Mutations in an antibody Fv modelled against a glutaredoxin family protein

The target is a glutaredoxin family protein from Sphingomonadales, possibly a single domain of it: MMPATTPEILIYSTATCPDCRALKAWLTSRGLAWTEKDMSDPAIMAEAKMRTGVRVAPITLVGDQIFHGTFASQKPRLVEALGLADAV

The starting Fv, numbered sequentially along each chain, is: VH: EVQLVESGGDLVKPGGSLKLSCAASGFTFSNYLMSWVRQTPDKRLEWVATILAYGSYSYYPDTVKGRFTISRDNAKNTLYLQMSSLKSEDTAMYYCTREPLYVSDSDDDKEYWGQGTSVTVSS VL: NIMMTQSPSSLAVSAGEKVTMNCKSSQSLYNEVLKKNFLAWYQQKPGQSPKLLIYWDNKRVSGVPDRFTGSGSGTDFTLTISSVQTEDLAVYYCHQDLETPRTTFGGGTKLEIK

Structure prediction before any mutation:
């Protein structure tokens, strides 16, 4: 059974990350909310590596799914994972 | 003392399957990401697979994706690599490695390697 | 993928000589959070598994002799052995761990002692 609610979105980011800004701007344009953790804190970077295996921002979690790399490389997979292709 | 001991390497024909094991001791195994790295006969080193500490997610290069499966049993402190559809280019020494977190300059947060187990894929 | 290029591929020197070997990455290995280059050097003696010598481009692992020195910036890195000993016969690999889990190794530099 699929959940009736929007999946939780978590972003690991840094303050000076252009791809992180692009990702957040795109999510905002789609009316999606997220939580954000700042990897400029070494404890958060360790958390990101433990949780995802990756420590280079941006890192996006949609439920249990992990997306990383540039925003451009993440976007097609995020569109699918967030069901945006189904919003006809 | 951190120890990683690989086993299960063998001579196998192309298309065959093999399962490698790595017994871990001297650290809290469930706190660490674990990896396999192989060394081919020409002495080149290639990352093969990584698994998250609780086994929830795994990563592979394209060269082995779909053919190799990394897994772990945290109750037994053991890492596994299931290999299938083996090719001659999979011939290598396979090493089990402990992934560091790199959040301190302590030597306890550093990578360790086992002694390796030899896999030969030949007709 | 980050490409790692080592040079020279091999060299032979007499004991007591200074050697320098180089590693170049296709992109910066600098991590802005930890303020470190994620470049490591490994030593592999004949018949042994690789052993970590240096991480964060210049930090020696405990027990590694101080004749081993790492240095570098962003994309260009150097391992120097100030006075080579006979037990230093090995292949030396550089390794990037910035794009974990997708790490890559250089092709190695074989050091022989005359």
């Amino acid at each position: 059974m699929m959940p009736a609610t929007t999946p939780e979105i978590l972003i690991y980011s840094t303050a000076t990350c252009p791809d992180c800004r692009a990702l957040k701007a795109w999510l905002t344009s789609r009316g999606l909310a997220w939580t954000e953790k700042d990897m400029s804190d070494p404890a958060i970077m360790a958390e990101a590596k433990m949780r995802t295996g990756v420590r280079v921002a941006p890192i996006t979690l949609v439920g249990d799914q992990i997306f990383h790399g540039t925003f451009a490389s993440q976007k097609p997979r995020l569109v699918e994972a967030l069901g945006l292709a189904d919003a006809v | 003392e951190v120890q990683l001991v690989e086993s299960g390497g063998d001579l196998v024909k192309p298309g065959g399957s093999l399962k490698l094991s790595c017994a871990a001791s001297g650290f809290t195994f469930s706190n660490y990401l674990m990896s396999w790295v192989r060394q081919t006969p020409d002495k080149r080193l290639e990352w093969v697979a990584t698994i998250l500490a609780y086994g929830s997610y795994s990563y592979y290069p394209d060269t082995v994706k779909g053919r190799f499966t990394i897994s772990r049993d945290n109750a037994k402190n053991t890492l596994y690599l299931q290999m299938s559809s083996l090719k001659s280019e999979d011939t290598a020494m396979y090493y089990c490695t402990r992934e560091p977190l790199y959040v301190s300059d302590s030597d306890d947060d550093k990578e360790y390697w086992g002694q390796g187990t030899s896999v030969t894929v030949s007709s | 993928n980050i490409m790692m290029t080592q040079s020279p591929s091999s060299l032979a020197v007499s004991a007591g000589e200074k050697v320098t070997m180089n590693c170049k990455s296709s992109q910066s290995l600098y991590n802005e959070v930890l303020k470190k280059n994620f470049l490591a050097w490994y030593q592999q003696k004949p018949g042994q598994s690789p052993k970590l010598l240096i991480y964060w481009d210049n930090k020696r692992v405990s027990g590694v002799p101080d004749r081993f020195t790492g240095s570098g910036s962003g994309t260009d890195f150097t391992l120097t052995i100030s006075s080579v000993q006979t037990e230093d016969l090995a292949v030396y690999y550089c390794h990037q761990d910035l794009e974990t889990p997708r790490t890559t190794f250089g092709g190695g530099t074989k050091l022989e002692i005359k």

All structures and effects on binding described here come from computation rather than experiment.

Step 1. Once light-chain F38L is introduced, the predicted interaction with the target persists essentially unaltered. Phe38, in CDR-L1, lies against target Arg55, whereas the smaller leucine only grazes it. The ring seems to contribute little, and the starting design is retained.

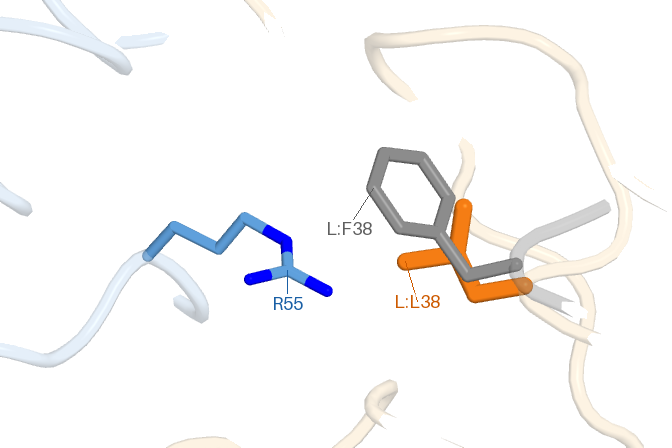
Light-chain F38L beside target Arg55, with the old side chain in gray, the new one in orange and the target in blue. Each close-up shows one of several predicted models, with close polar atoms joined by dashes; a bond that most other predictions lack is treated as absent in the text.

Step 2. With heavy-chain L52P, the binder is predicted to bind far more tightly. Either residue at this CDR-H2 position rests on target Thr52, but the surroundings change. Heavy-chain Ala53 gains a backbone-to-backbone hydrogen bond with target Met50, while heavy-chain Tyr32 and Tyr54 settle against target Met50 and Arg51, respectively. Some contacts lapse, including the hydrogen bond from the heavy-chain Pro100 backbone to target Lys49. Proline restricts the backbone and probably shapes the loop to fit the end of this target helix. This variant becomes the best design so far.

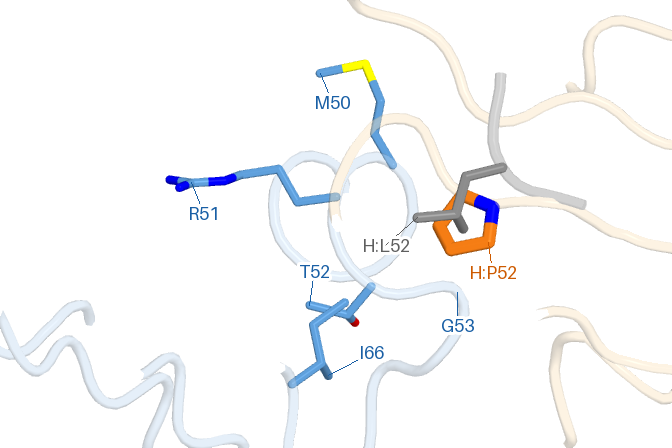
Heavy-chain L52P with target Met50, Arg51, Thr52 and Gly53.

Step 3. The heavy-chain Y59L form of the binder grips the target less tightly in the model. Tyr59, in CDR-H2, hydrogen-bonds to the backbone of target Thr52 and leans on target Val54; leucine merely brushes target Gly53. The shorter side chain apparently cannot span the gap, and tyrosine stays.

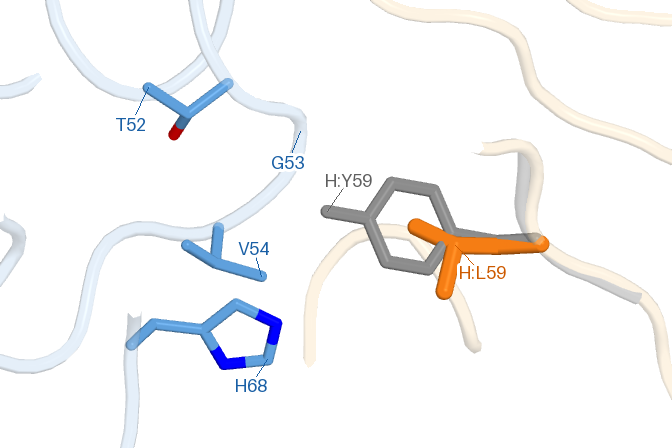
Heavy-chain Y59L with target Thr52, Gly53 and Val54.

Step 4. Following light-chain D97E, computed binding is about the same. Asp97, in CDR-L3, forms salt bridges with target Lys49 and Arg55, whereas glutamate keeps only the backbone hydrogen bond to Arg55. Light-chain Thr100 also leaves target Val54 and Arg55. Gains elsewhere may compensate, among them the restored bond between heavy-chain Pro100 and target Lys49. Aspartate is kept.

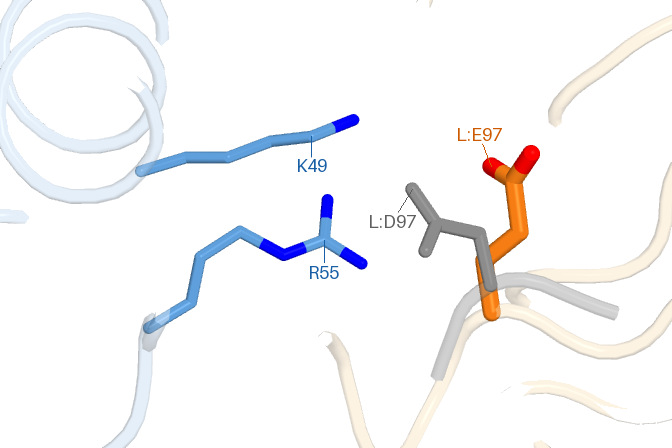
Light-chain D97E with target Lys49 and Arg55.

Step 5. Once heavy-chain A53N is introduced, the modelled interaction weakens. Ala53, in CDR-H2, bonds through its backbone to target Met50. With asparagine the binder adopts a different pose, in which this residue only skims target Val56 and Ala57. The larger side chain may fit poorly against the helix, and it is not adopted.

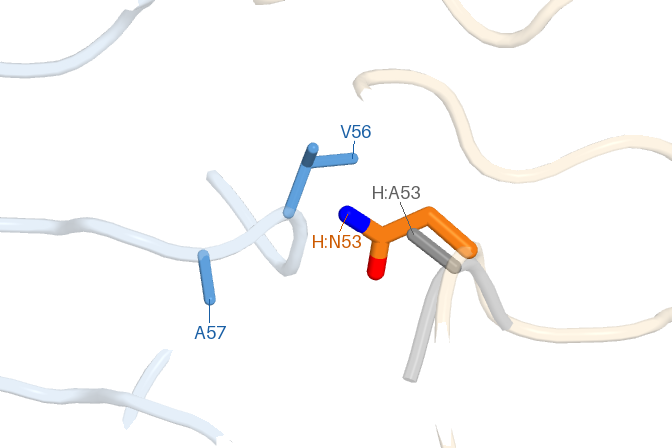
Heavy-chain A53N near target Val56 and Ala57, with the old binder laid onto the new pose.

Step 6. With heavy-chain P52R, the binder is expected to bind far less tightly. Pro52 sits on target Thr52, but the arginine variant cannot be placed reliably, so its contacts are unknown. Losing the ring's constraint while adding a long, charged side chain plausibly spoils the fit. Proline remains.

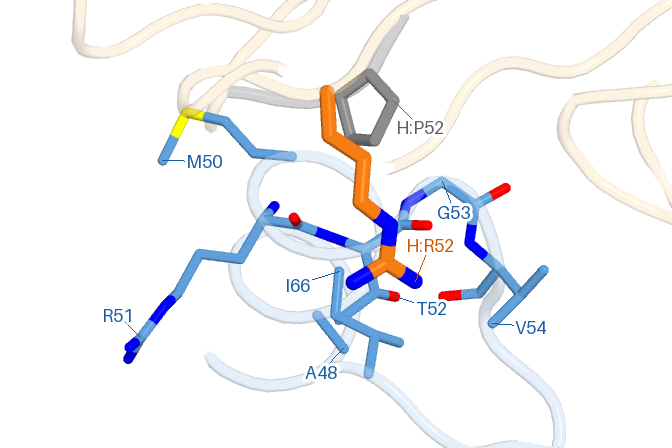
Heavy-chain P52R near target Arg51, Thr52 and Gly53, with the variant laid onto the earlier design's pose.

Step 7. The heavy-chain Y59W form is predicted to grip the target about as tightly. Tryptophan loses the hydrogen bond to target Thr52 but still covers target Val54, and light-chain Thr100 gains a hydrogen bond to target Lys49. Taken with Y59L, this suggests that an aromatic ring reaching Val54 matters more than the hydroxyl. The best design so far is unchanged.

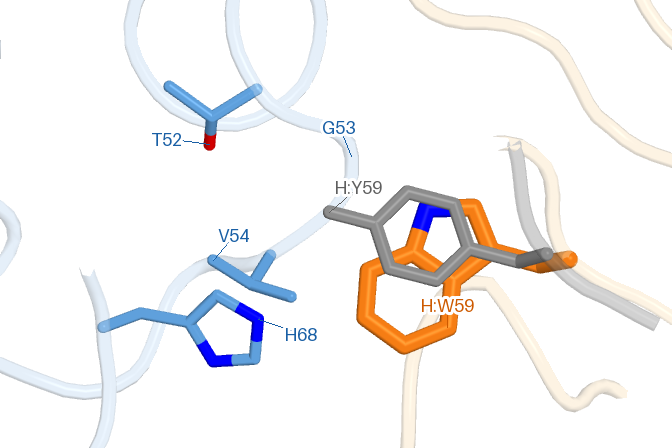
Heavy-chain Y59W with target Thr52, Gly53 and Val54.

Step 8. Following heavy-chain G55D, predicted binding is enhanced. Gly55, in CDR-H2, scarcely reaches target Asp64, while aspartate lies against Ile66 on a target strand. That contact is not an obvious chemical match, so the benefit may instead come from the shape of the loop. The mutation joins L52P in the best design so far.

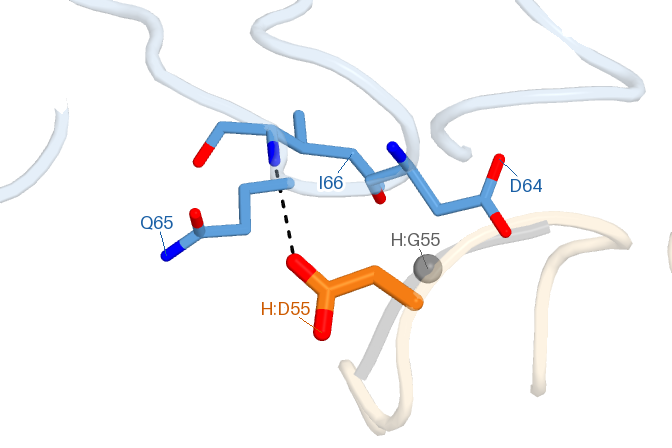
Heavy-chain G55D with target Asp64, Gln65 and Ile66.

Step 9. Once heavy-chain Y102F is introduced, the computed interaction is practically unchanged. Neither residue at this CDR-H3 position makes lasting contact with the target, which probably explains why the hydroxyl is dispensable. Heavy-chain Tyr57 newly meets target His68, and light-chain Phe38 meets target Met45, without evident benefit. Tyrosine is retained.

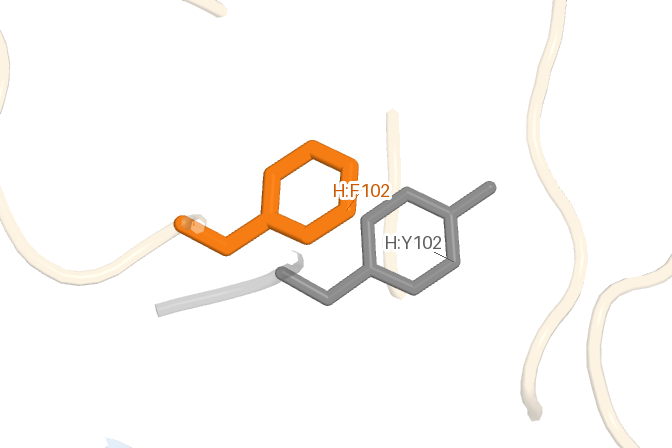
Heavy-chain Y102F, with the old binder laid onto the new pose and no target residue close enough to draw.

Step 10. With heavy-chain Y54I, the binder appears in the model to bind more tightly. Like tyrosine, isoleucine at this CDR-H2 position makes a backbone-to-backbone hydrogen bond with target Arg51 and nestles against Arg51, Leu61 and Ile66. It also reaches target Asp64, and heavy-chain Tyr57 gains contact with target Gln65. A compact, branched side chain seems to suit this largely hydrophobic patch between helix and strands. Y54I is carried forward with L52P and G55D.

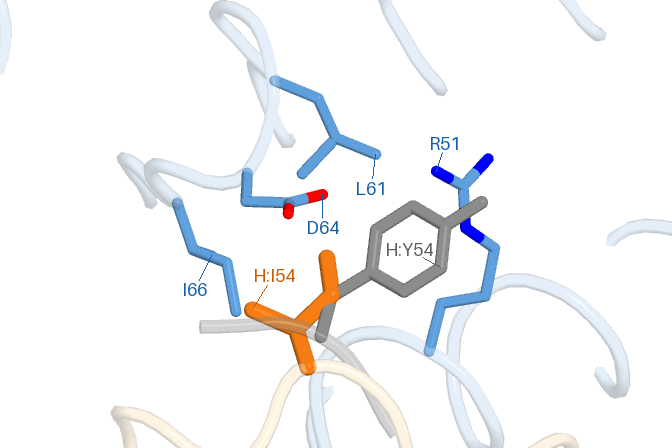
Heavy-chain Y54I with target Arg51, Leu61, Asp64 and Ile66.

Step 11. The heavy-chain D55L form is expected to grip the target far less tightly. By now Asp55 has no persistent target contact, and leucine makes none either. The only new contact, heavy-chain Tyr59 against target Gly53, does not explain the loss. Aspartate may favor a loop conformation that glycine and leucine support less well, and it stays.

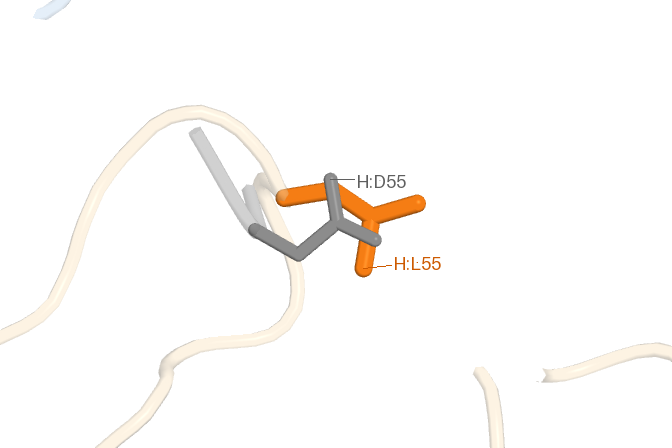
Heavy-chain D55L, with no target residue close enough to draw.

Step 12. Following heavy-chain A53S, modelled binding is essentially unaltered. Serine preserves the backbone hydrogen bond to target Met50 and, unlike asparagine, seems small enough for the site. It offers no clear advantage, so alanine is kept.

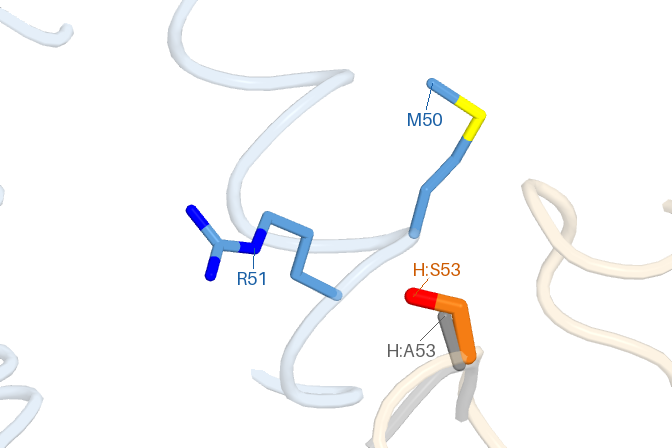
Heavy-chain A53S with target Met50 and Arg51.

Step 13. Once light-chain V33M is introduced, the predicted interaction weakens sharply. Val33, in CDR-L1, sits against target Thr14, Ser40 and Met45; methionine trades Ser40 for Met39. Light-chain Leu34 also loses target Ser40, although heavy-chain Ser56 gains a hydrogen bond to the backbone of target Asp64. The longer side chain may push CDR-L1 off the Ser40 loop, and valine is retained.

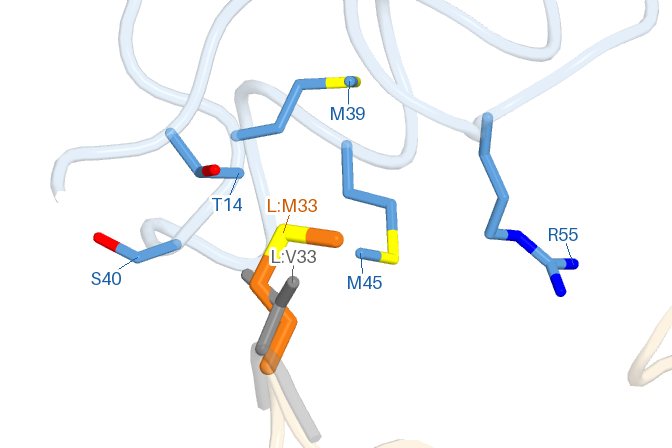
Light-chain V33M with target Thr14, Met39, Ser40 and Met45.

Step 14. With heavy-chain A53Y, the binder is computed to bind far less tightly. The backbone bond to target Met50 survives, the tyrosine adds contact with target Arg51, and heavy-chain Tyr59 meets target Gly53. These contacts do not account for the decline, but crowding by the ring would fit the results with asparagine and serine. Alanine stays.

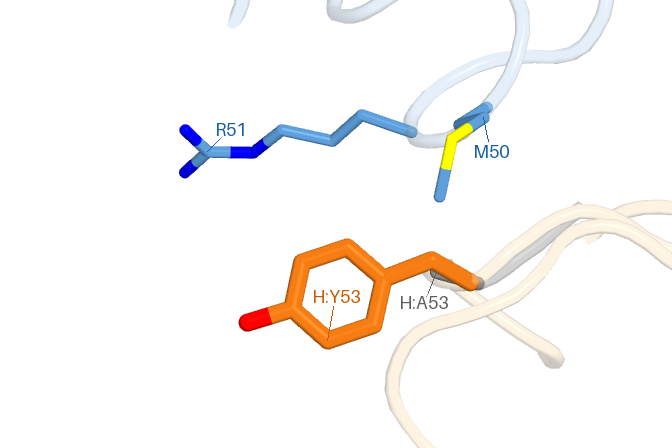
Heavy-chain A53Y with target Met50 and Arg51.

Step 15. The heavy-chain V103I form grips the target about as tightly in the model. Val103, in CDR-H3, touches Ala43 on the target helix, and isoleucine extends to Ala46 as well. The extra methyl group is accommodated but seems to add little, so the mutation is not carried forward.

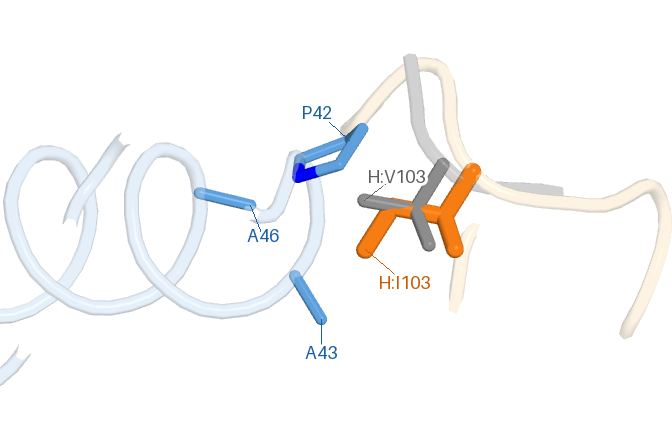
Heavy-chain V103I with target Pro42, Ala43 and Ala46.

Step 16. Following heavy-chain A53E, predicted binding is greatly reduced. Whereas alanine holds its backbone against target Met50, the glutamate variant yields no dependable arrangement with the target. Size is again a likely cause, perhaps compounded by charge, and alanine is retained.

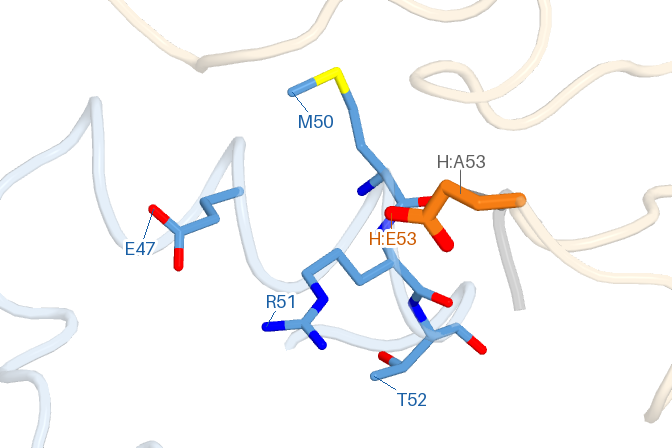
Heavy-chain A53E near target Glu47, Met50 and Arg51, with the variant laid onto the earlier design's pose.

Step 17. Once heavy-chain P52T is introduced, the modelled interaction weakens markedly. Pro52 now lies against target Arg51, Thr52 and Gly53, and threonine fails to reach Gly53. Heavy-chain Ile54 loses its backbone bond to target Arg51 and its contact with Ile66, while heavy-chain Asp55 comes close to the like-charged target Asp64. The loop apparently shifts, which a new hydrogen bond from light-chain Thr100 to target Arg55 does not offset. Proline is kept.

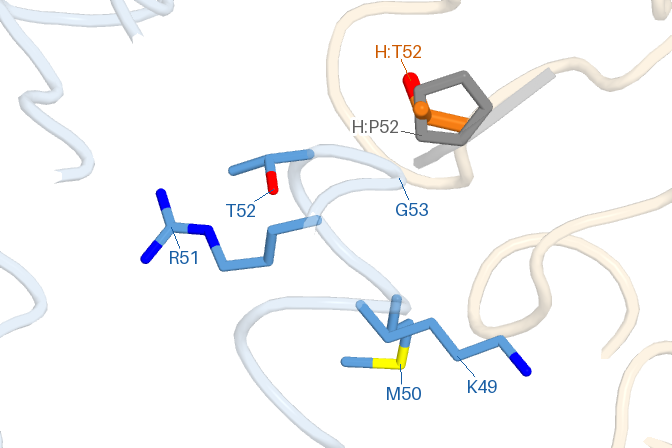
Heavy-chain P52T with target Arg51, Thr52 and Gly53.

Step 18. With heavy-chain P52V, the binder is predicted to bind far less tightly. Valine also misses target Gly53, and heavy-chain Ile54 again loses its bond to target Arg51, this time along with its contact with Leu61. Light-chain Thr100 gains a hydrogen bond to the backbone of target Gly53. Since leucine, arginine, threonine and valine all fall well short, the likely requirement is proline's backbone constraint rather than hydrophobicity or size alone. Proline remains.

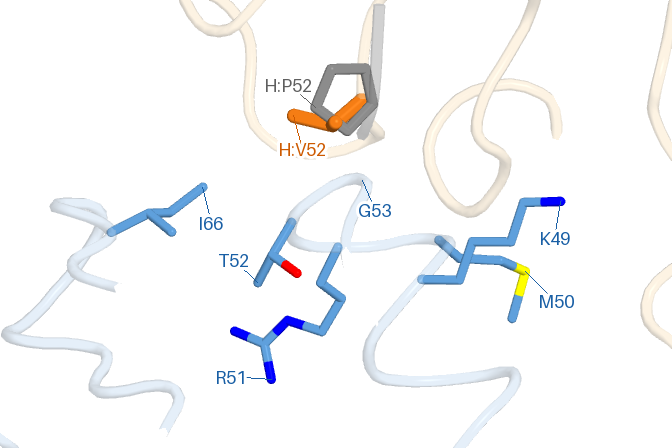
Heavy-chain P52V with target Arg51, Thr52, Gly53 and Ile66.

The best design overall carries heavy-chain L52P, Y54I and G55D. Its interface is modelled with confidence, and it is predicted to bind far more tightly than the starting design. Its sequence is: VH: EVQLVESGGDLVKPGGSLKLSCAASGFTFSNYLMSWVRQTPDKRLEWVATIPAIDSYSYYPDTVKGRFTISRDNAKNTLYLQMSSLKSEDTAMYYCTREPLYVSDSDDDKEYWGQGTSVTVSS VL: NIMMTQSPSSLAVSAGEKVTMNCKSSQSLYNEVLKKNFLAWYQQKPGQSPKLLIYWDNKRVSGVPDRFTGSGSGTDFTLTISSVQTEDLAVYYCHQDLETPRTTFGGGTKLEIK

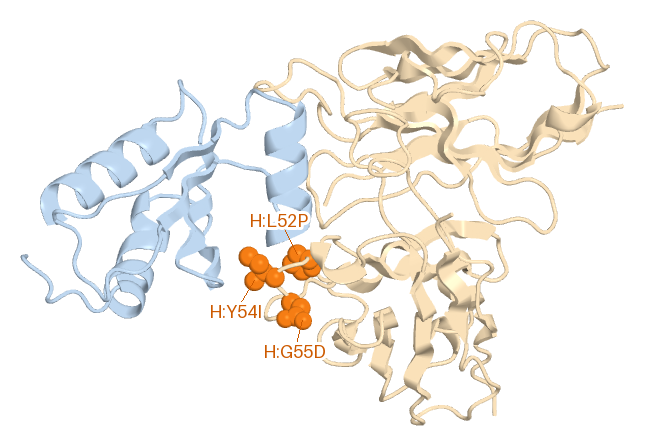
The whole final complex, with the target in pale blue, the binder in pale orange and side chains that differ from the start as orange spheres.

The predictions favor a CDR-H2 shaped to hydrogen-bond, backbone to backbone, with target Met50 and Arg51. In the heavy chain, this means proline at 52, alanine or serine at 53, isoleucine at 54 against target Leu61 and Ile66, aspartate at 55, and an aromatic residue at 59 over target Val54. In the light chain, compact Val33 is preferred beside target Ser40 and Met45.

Around these, heavy-chain Tyr32, Leu33 and Leu101 cover target Met50, heavy-chain Tyr57 lies along target Gln65 and Ile66, and heavy-chain Glu99 pairs with target Lys49, although none is tested by mutation. Light-chain Asp97 pairs with target Lys49 and Arg55, but glutamate is tolerated there, as are conservative changes at light-chain 38 and heavy-chain 102 and 103. The predictions argue against replacing heavy-chain Pro52, enlarging heavy-chain 53 beyond serine, placing leucine at heavy-chain 55 or 59, and lengthening light-chain 33 to methionine.